# Fitting a minibinder to the end of a helix

A glycine sits just where the first helix of this target gives way to a loop. With no side chain to cover it, the backbone there lies open to a partner. The target is a helix-turn-helix protein from Pseudomonadota, possibly a single domain of it, and the partner is a helical minibinder of 78 residues.

Target sequence: MEPSQFRAWRKSMGYKQKEAAERLGLKKRMIQYYEKGDRDGKPVEIPKSVRLACYALSKGISDFDGEKPLKLEL

Starting binder: SSPSERIRREIERIMADVFARLEREEKGPKGRRRVREARASFRELLEMLRAEEELENLARTARKFRSMSAEEVLDFLN

Structure prediction before any mutation:
């Protein structure tokens, strides 16, 4: 996931950087590093856990409490 | 299947109205520059999104811009 793709995802969701941080359980500074792709001259990669969280949020899933969802077939 | 092109056209339609309003409300060279930059930023955003759910989310965000102040929209996009 490229920095520009992360920024585009955030804006598509209607999130400011602070809101994206809250929704992802991260600090705002980490959002800024991911969108820049750099921290103190070193490359920053977006972790797989963060990429999966972005996808979950895109699908309307805000959290997972560890409970098995009940599925009923009618 | 719902084509992404239909969602893109809806987004473009909404944002054309939003930017037309911003152009009427923003005055002076600084305001006009901010609107131009926001248009360019939005075009890039729309071009980067491929997945149907991302486009649907952007359409929802674009609809919110209709009720937001010019300052809020420009701050968000820039």
């Amino acid at each position: 996931m490229e920095p520009s793709q992360f920024r585009a995802w955030r804006k598509s969701m209607g999130y400011k950087q602070k809101e994206a941080a809250e929704r992802l359980g991260l600090k705002k500074r980490m959002i800024q590093y991911y969108e820049k792709g750099d921290r103190d001259g070193k490359p920053v990669e977006i972790p797989k856990s963060v990429r999966l969280a972005c996808y979950a949020l895109s699908k309307g899933i805000s959290d997972f409490d560890g409970e098995k969802p009940l599925k009923l077939e009618l | 299947s719902s084509p992404s092109e239909r969602i893109r056209r809806e987004i473009e339609r909404i944002m054309a109205d939003v930017f037309a309003r911003l152009e009427r409300e923003e005055k002076g060279p600084k305001g006009r520059r901010r609107v131009r930059e926001a248009r360019a930023s939005f075009r890039e955003l729309l071009e980067m999104l491929r997945a149907e759910e991302e486009l649907e989310n952007l359409a929802r965000t674009a609809r919110k811009f209709r009720s937001m102040s010019a300052e809020e929209v420009l701050d968000f996009l820039n």

What each swap does is judged from a computer model's assessment of the interface, so structures and outcomes alike are predicted, not measured.

The glycine is the target's G14. The binder's second helix lies against the target helix leading up to it, around A8 and K11. Its third helix runs from the target's S58 and K59 to G14 itself, and its fourth covers the loop beyond. Each variant is made from, and compared with, the best design so far, called the incumbent.

## The target's first helix and its neighbors

Swapping in L58K and F76Q together is computed to be strongly unfavorable. In the starting binder, L58 rests on target S12, while F76 covers target K11, G14 and Y15. The variant cannot be placed reliably, perhaps because both hydrophobic side chains turn polar.

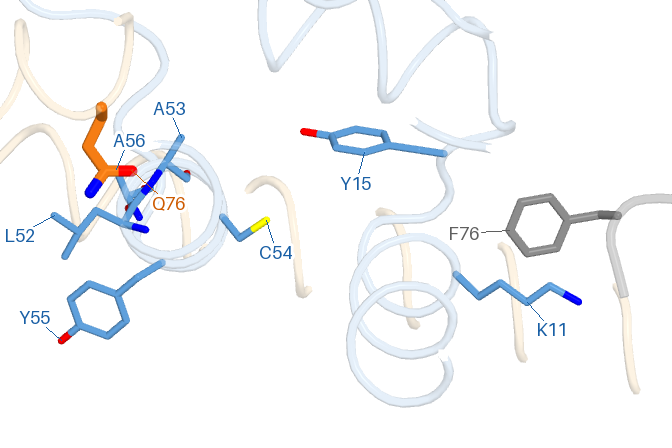
F76Q overlaid on the incumbent's pose, with the old side chain gray, the new one orange, and target residues including K11 and Y15 blue. Each close-up shows one of several predicted models, with close polar atoms joined by dashes; the text follows the consensus of the predictions, so the two can differ.

E54H with T61P, both in the third helix, is also computed to be highly unfavorable. Binder E54 only grazes target W9 and S12, but T61 hydrogen bonds to the backbone of S12 and G14. Proline lacks that hydroxyl and tends to break helices, a plausible but unisolated reason why no clear pose emerges.

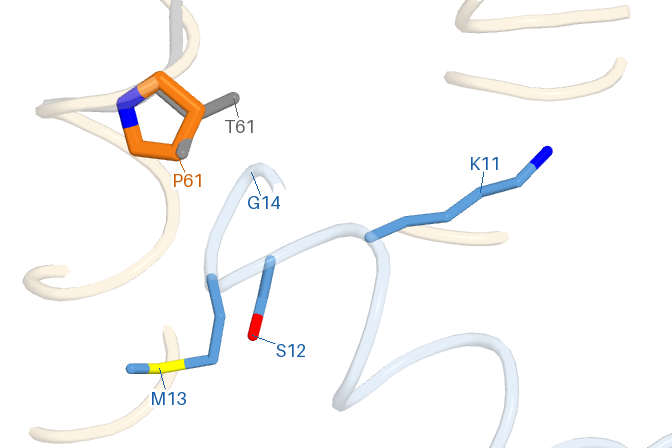
T61P overlaid on the incumbent's pose, beside target K11 through G14.

The pairing of L45Y and T61R is computed to be very unfavorable. Binder L45, in the second helix, normally nestles against target A8 and K11. Both replacements are bulkier and may crowd the target, though the modelled arrangement is too uncertain to tell.

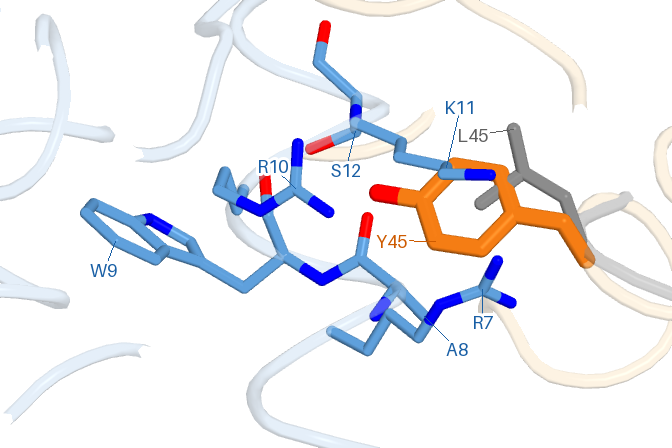
L45Y on the incumbent's pose, near target A8 and K11.

On its own, L58Y is computed to be unfavorable. The leucine's contact with target S12 gives way to an uncertain pose, suggesting that a broad aromatic ring fits poorly over this small residue.

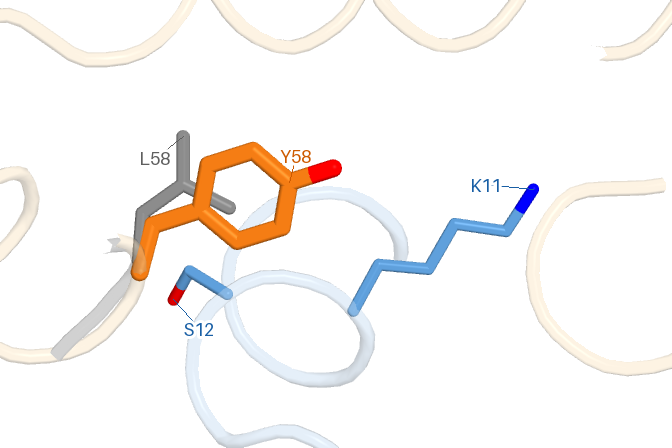
L58Y beside target K11 and S12.

Combining L45E with N57I is computed to be sharply unfavorable. Binder N57 leans on target M13 and hydrogen bonds to the backbone of target S58. Isoleucine's side chain cannot make that bond, and glutamate brings charge toward the methyl group of target A8. Either could explain the unsettled complex.

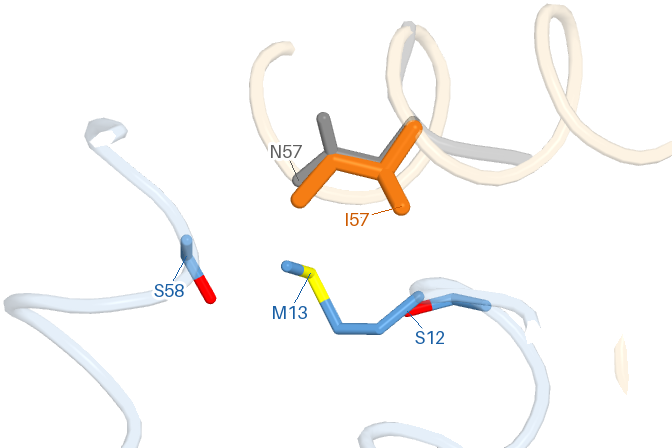
N57I on the incumbent's pose, with target S12, M13 and S58.

L49H, in the loop after the binder's second helix, is computed to be heavily unfavorable. Leucine touches target A8 and S12, whereas the histidine variant has no dependable placement. A polar ring probably suits this shallow patch less well.

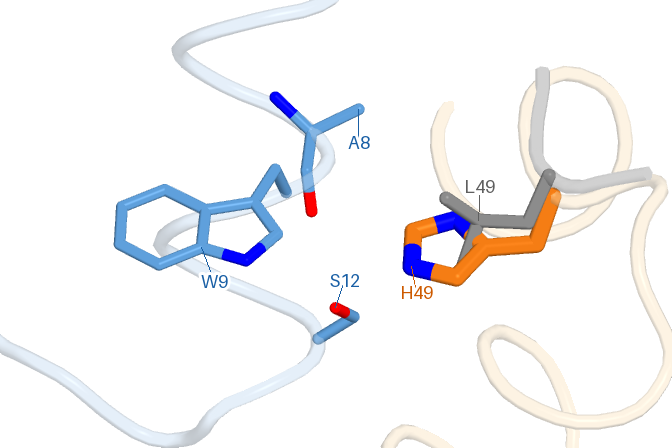
L49H on the incumbent's pose, facing target A8, W9 and S12.

## Hydrogen bonds across the interface

In the fourth helix, L77D is computed to be unfavorable. Binder L77 hydrogen bonds to target K11 through its backbone, which aspartate also has, so that contact does not explain why the pose becomes doubtful. The leucine may help hold the binder's own fold.

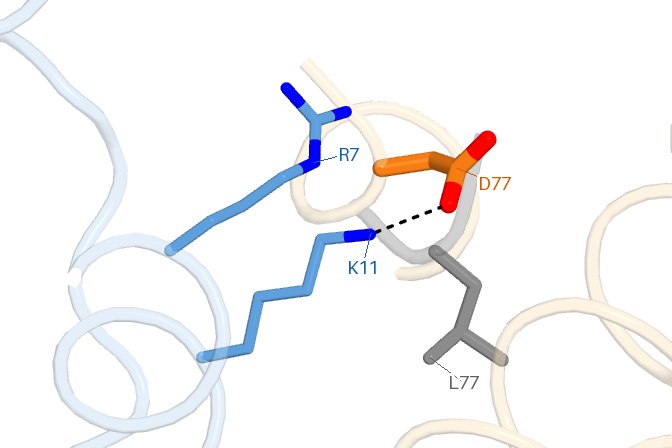
L77D near target R7 and K11.

The single swap N57S is computed to be strongly unfavorable, and it leaves the binder's position unresolved. Serine is polar but shorter than asparagine, and may fail to reach the target's S58 backbone while also covering M13.

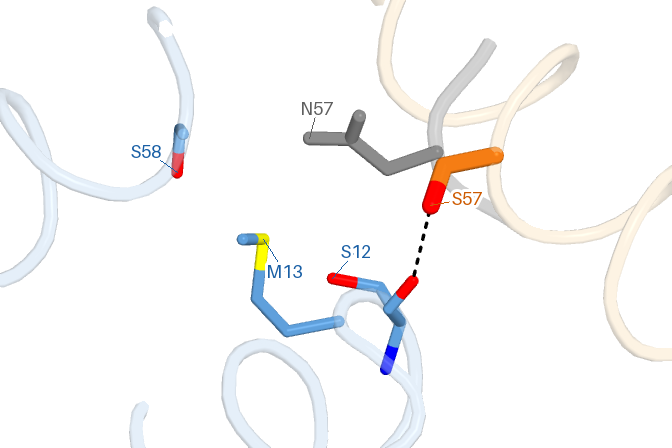
N57S with target S12, M13 and S58.

L45K plus L77A is computed to be unfavorable by a wide margin. One swap puts a positive charge where leucine meets target A8 and the already positive K11, and the other trims the residue whose backbone bonds to K11. With no trustworthy pose, repulsion is only a possibility.

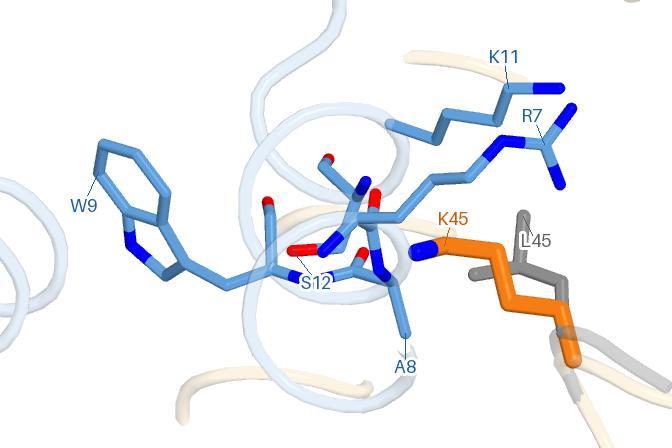
L45K on the incumbent's pose, near target R7, A8 and K11.

T61Q alone is computed to be very unfavorable, again without a reliable placement. Glutamine can form hydrogen bonds, but its polar end sits farther out than threonine's hydroxyl. The target backbone at S12 and G14 seems to need a partner of compact shape.

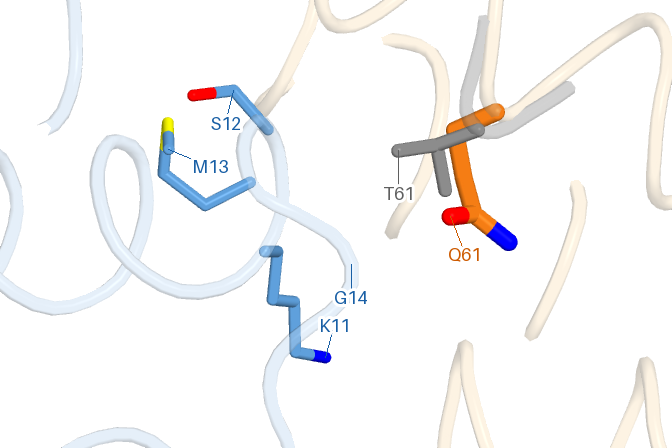
T61Q beside target K11 through G14.

Together, L49M and N57L are computed to be deeply unfavorable. Methionine keeps a hydrophobic group for target A8 and S12, while leucine gives up the amide that bonds to target S58. That loss would fit the other swaps at binder position 57, but the pose is unclear and methionine may contribute.

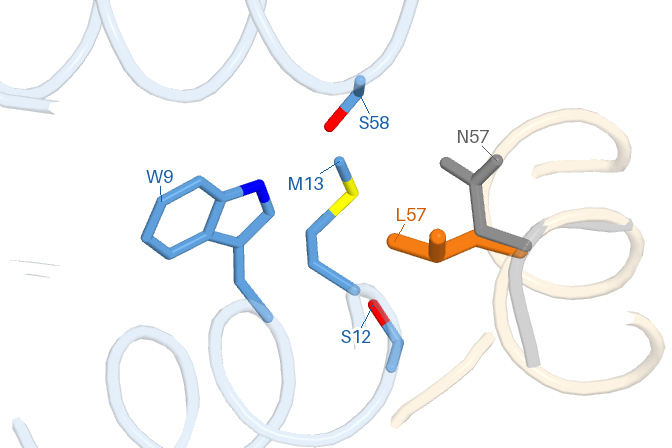
N57L on the incumbent's pose, near target M13 and S58.

## The loop from G14 to K16

F76I is computed to be strongly favorable, and this variant becomes the incumbent. Where phenylalanine covers target K11, G14 and Y15, isoleucine lies along G14, Y15 and K16. Elsewhere, binder S41 gains a hydrogen bond to target K11, binder E53 forms a salt bridge with target K59, and binder D75 meets target K16. Binder L49 lifts away from A8 and S12. The smaller, branched side chain appears to let the whole binder settle differently.

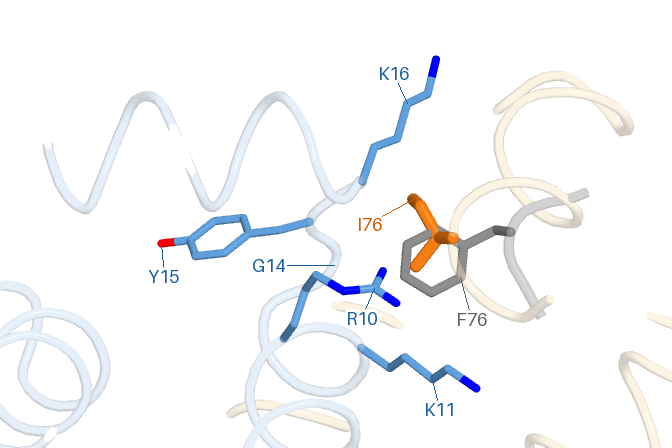
F76I with target K11, G14, Y15 and K16.

S41N, in the second helix, is computed to be roughly neutral and is not kept. Serine's hydrogen bond to target K11 fades to a glancing contact, which suggests the bond is worth little.

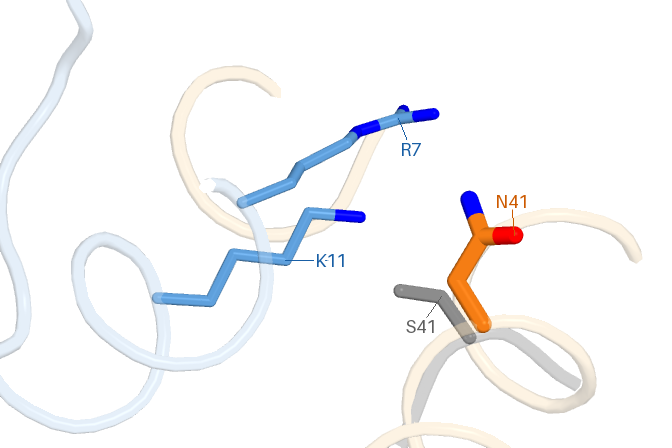
S41N near target R7 and K11.

I76Q is computed to be highly unfavorable. Glutamine bonds to the target's G14 backbone and still meets K16, but loses the snug fit over G14 and Y15. Binder S41 and D75 lose their contacts as L49 regains target S12. A new hydrogen bond apparently cannot replace hydrophobic cover on this loop.

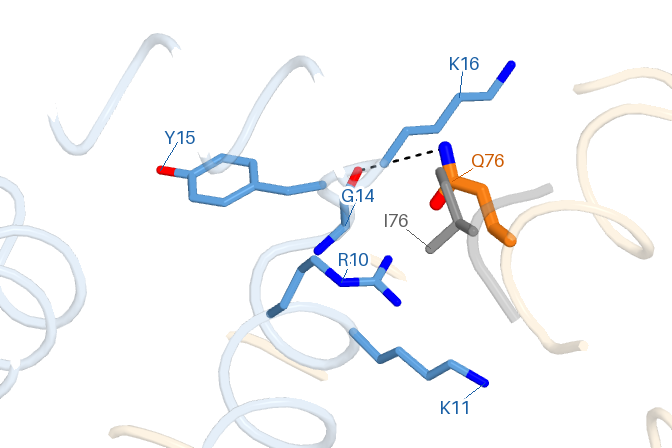
I76Q against target G14, Y15 and K16.

## The flanks around K59 and K11

The combination of F19L and E53L is computed to be favorable, and both swaps join the incumbent. Binder position 53 trades its salt bridge with target K59 for leucine's contact with S58 and K59. Lysine's long hydrocarbon stem can suit a nonpolar neighbor. Position 19, in the binder's first helix, has no lasting target contact before or after, but could act through the fold, so the credit cannot be divided.

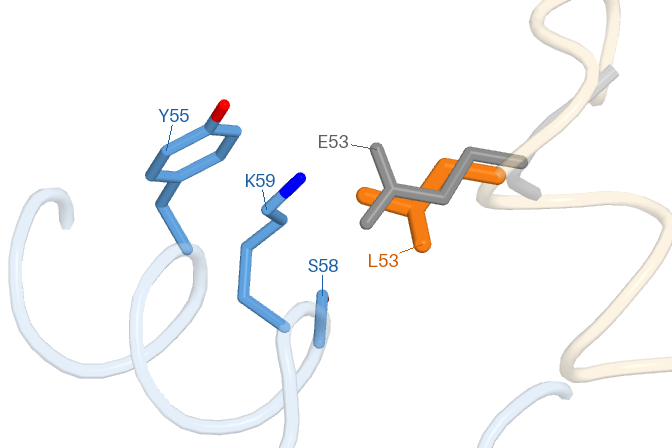
E53L beside target Y55, S58 and K59.

S41N with E54H is computed to be favorable, and the pair is carried forward. Binder N41 only brushes target K11, while H54 skims target W9, S12 and S58, where glutamate has no steady hold. Other contacts appear: binder L53 with target Y55, binder R60 with target L74, and a hydrogen bond from the binder's N78 backbone to target R7. The earlier neutrality of S41N points toward histidine, but that comparison uses a different incumbent.

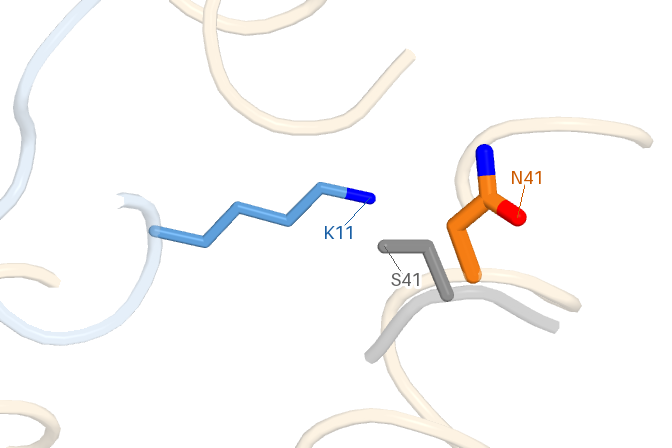
S41N beside target K11.

## The A8 patch and the loop together

L49A paired with I76V is computed to be unfavorable. Binder L49, which touches target A8 again in the incumbent, loses that contact as alanine. Valine meets target K11, G14 and Y15 but not K16, and the bond to target R7 disappears. Both side chains may simply be too short.

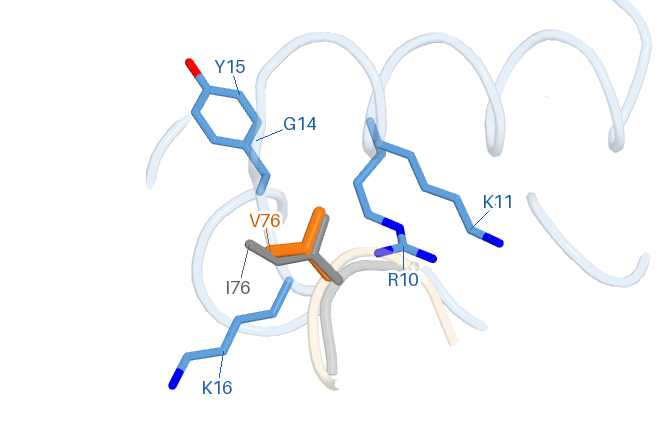
I76V with target K11, G14, Y15 and K16.

Making M48K and I76F together is computed to be strongly unfavorable. Binder M48 spans target S4, Q5 and A8, whereas lysine keeps only A8. Phenylalanine returns to target K11 at the expense of K16. Binder D75 and N78 lose their contacts, although L49 picks up target S12. This agrees with the earlier preference for isoleucine, but the lysine's share is unknown.

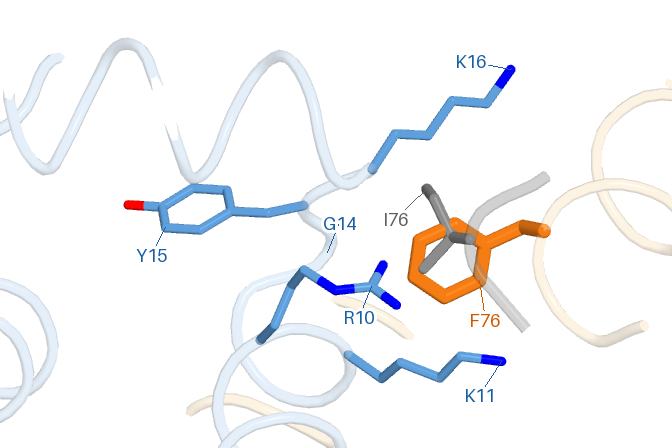
I76F with target K11, G14, Y15 and K16.

## What this target wants

The best design carries F19L, S41N, E53L, E54H and F76I. It is computed to be far more favorable than the start, with a confidently predicted interface.

Final binder: SSPSERIRREIERIMADVLARLEREEKGPKGRRRVREARANFRELLEMLRAELHLENLARTARKFRSMSAEEVLDILN

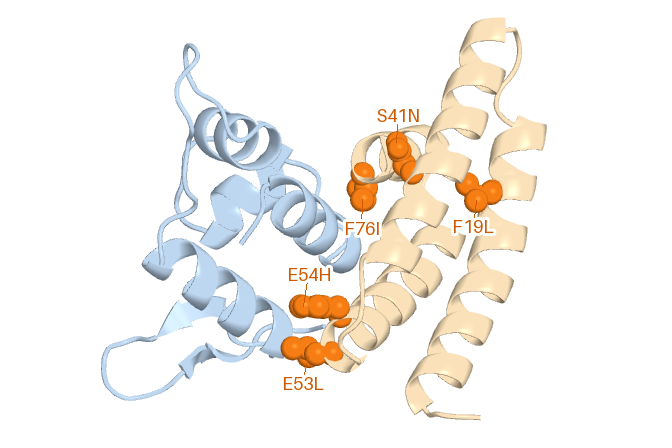
The final complex, with the target pale blue, the binder pale orange and side chains that differ from the start as orange spheres.

The predictions favor closely fitted polar side chains against the target's exposed backbone: binder T61 for target S12 and G14, and binder N57 for target S58. Even polar substitutes fare badly at these positions. Around them, the models prefer nonpolar, nonaromatic residues, with binder L45, M48, L49 and L58 lining the target's first helix, though positions 45 and 48 are only tested in paired swaps.

Over the target's G14 to K16 loop, the clearest predicted preference is isoleucine at binder position 76, ahead of phenylalanine or glutamine. Binder L53 and H54 belong to favorable pairs on the flank near target S58. The predictions argue against adding charge or bulky rings to the leucine patch, shortening its hydrophobic contacts, or giving up a close nonpolar fit for an extra hydrogen bond.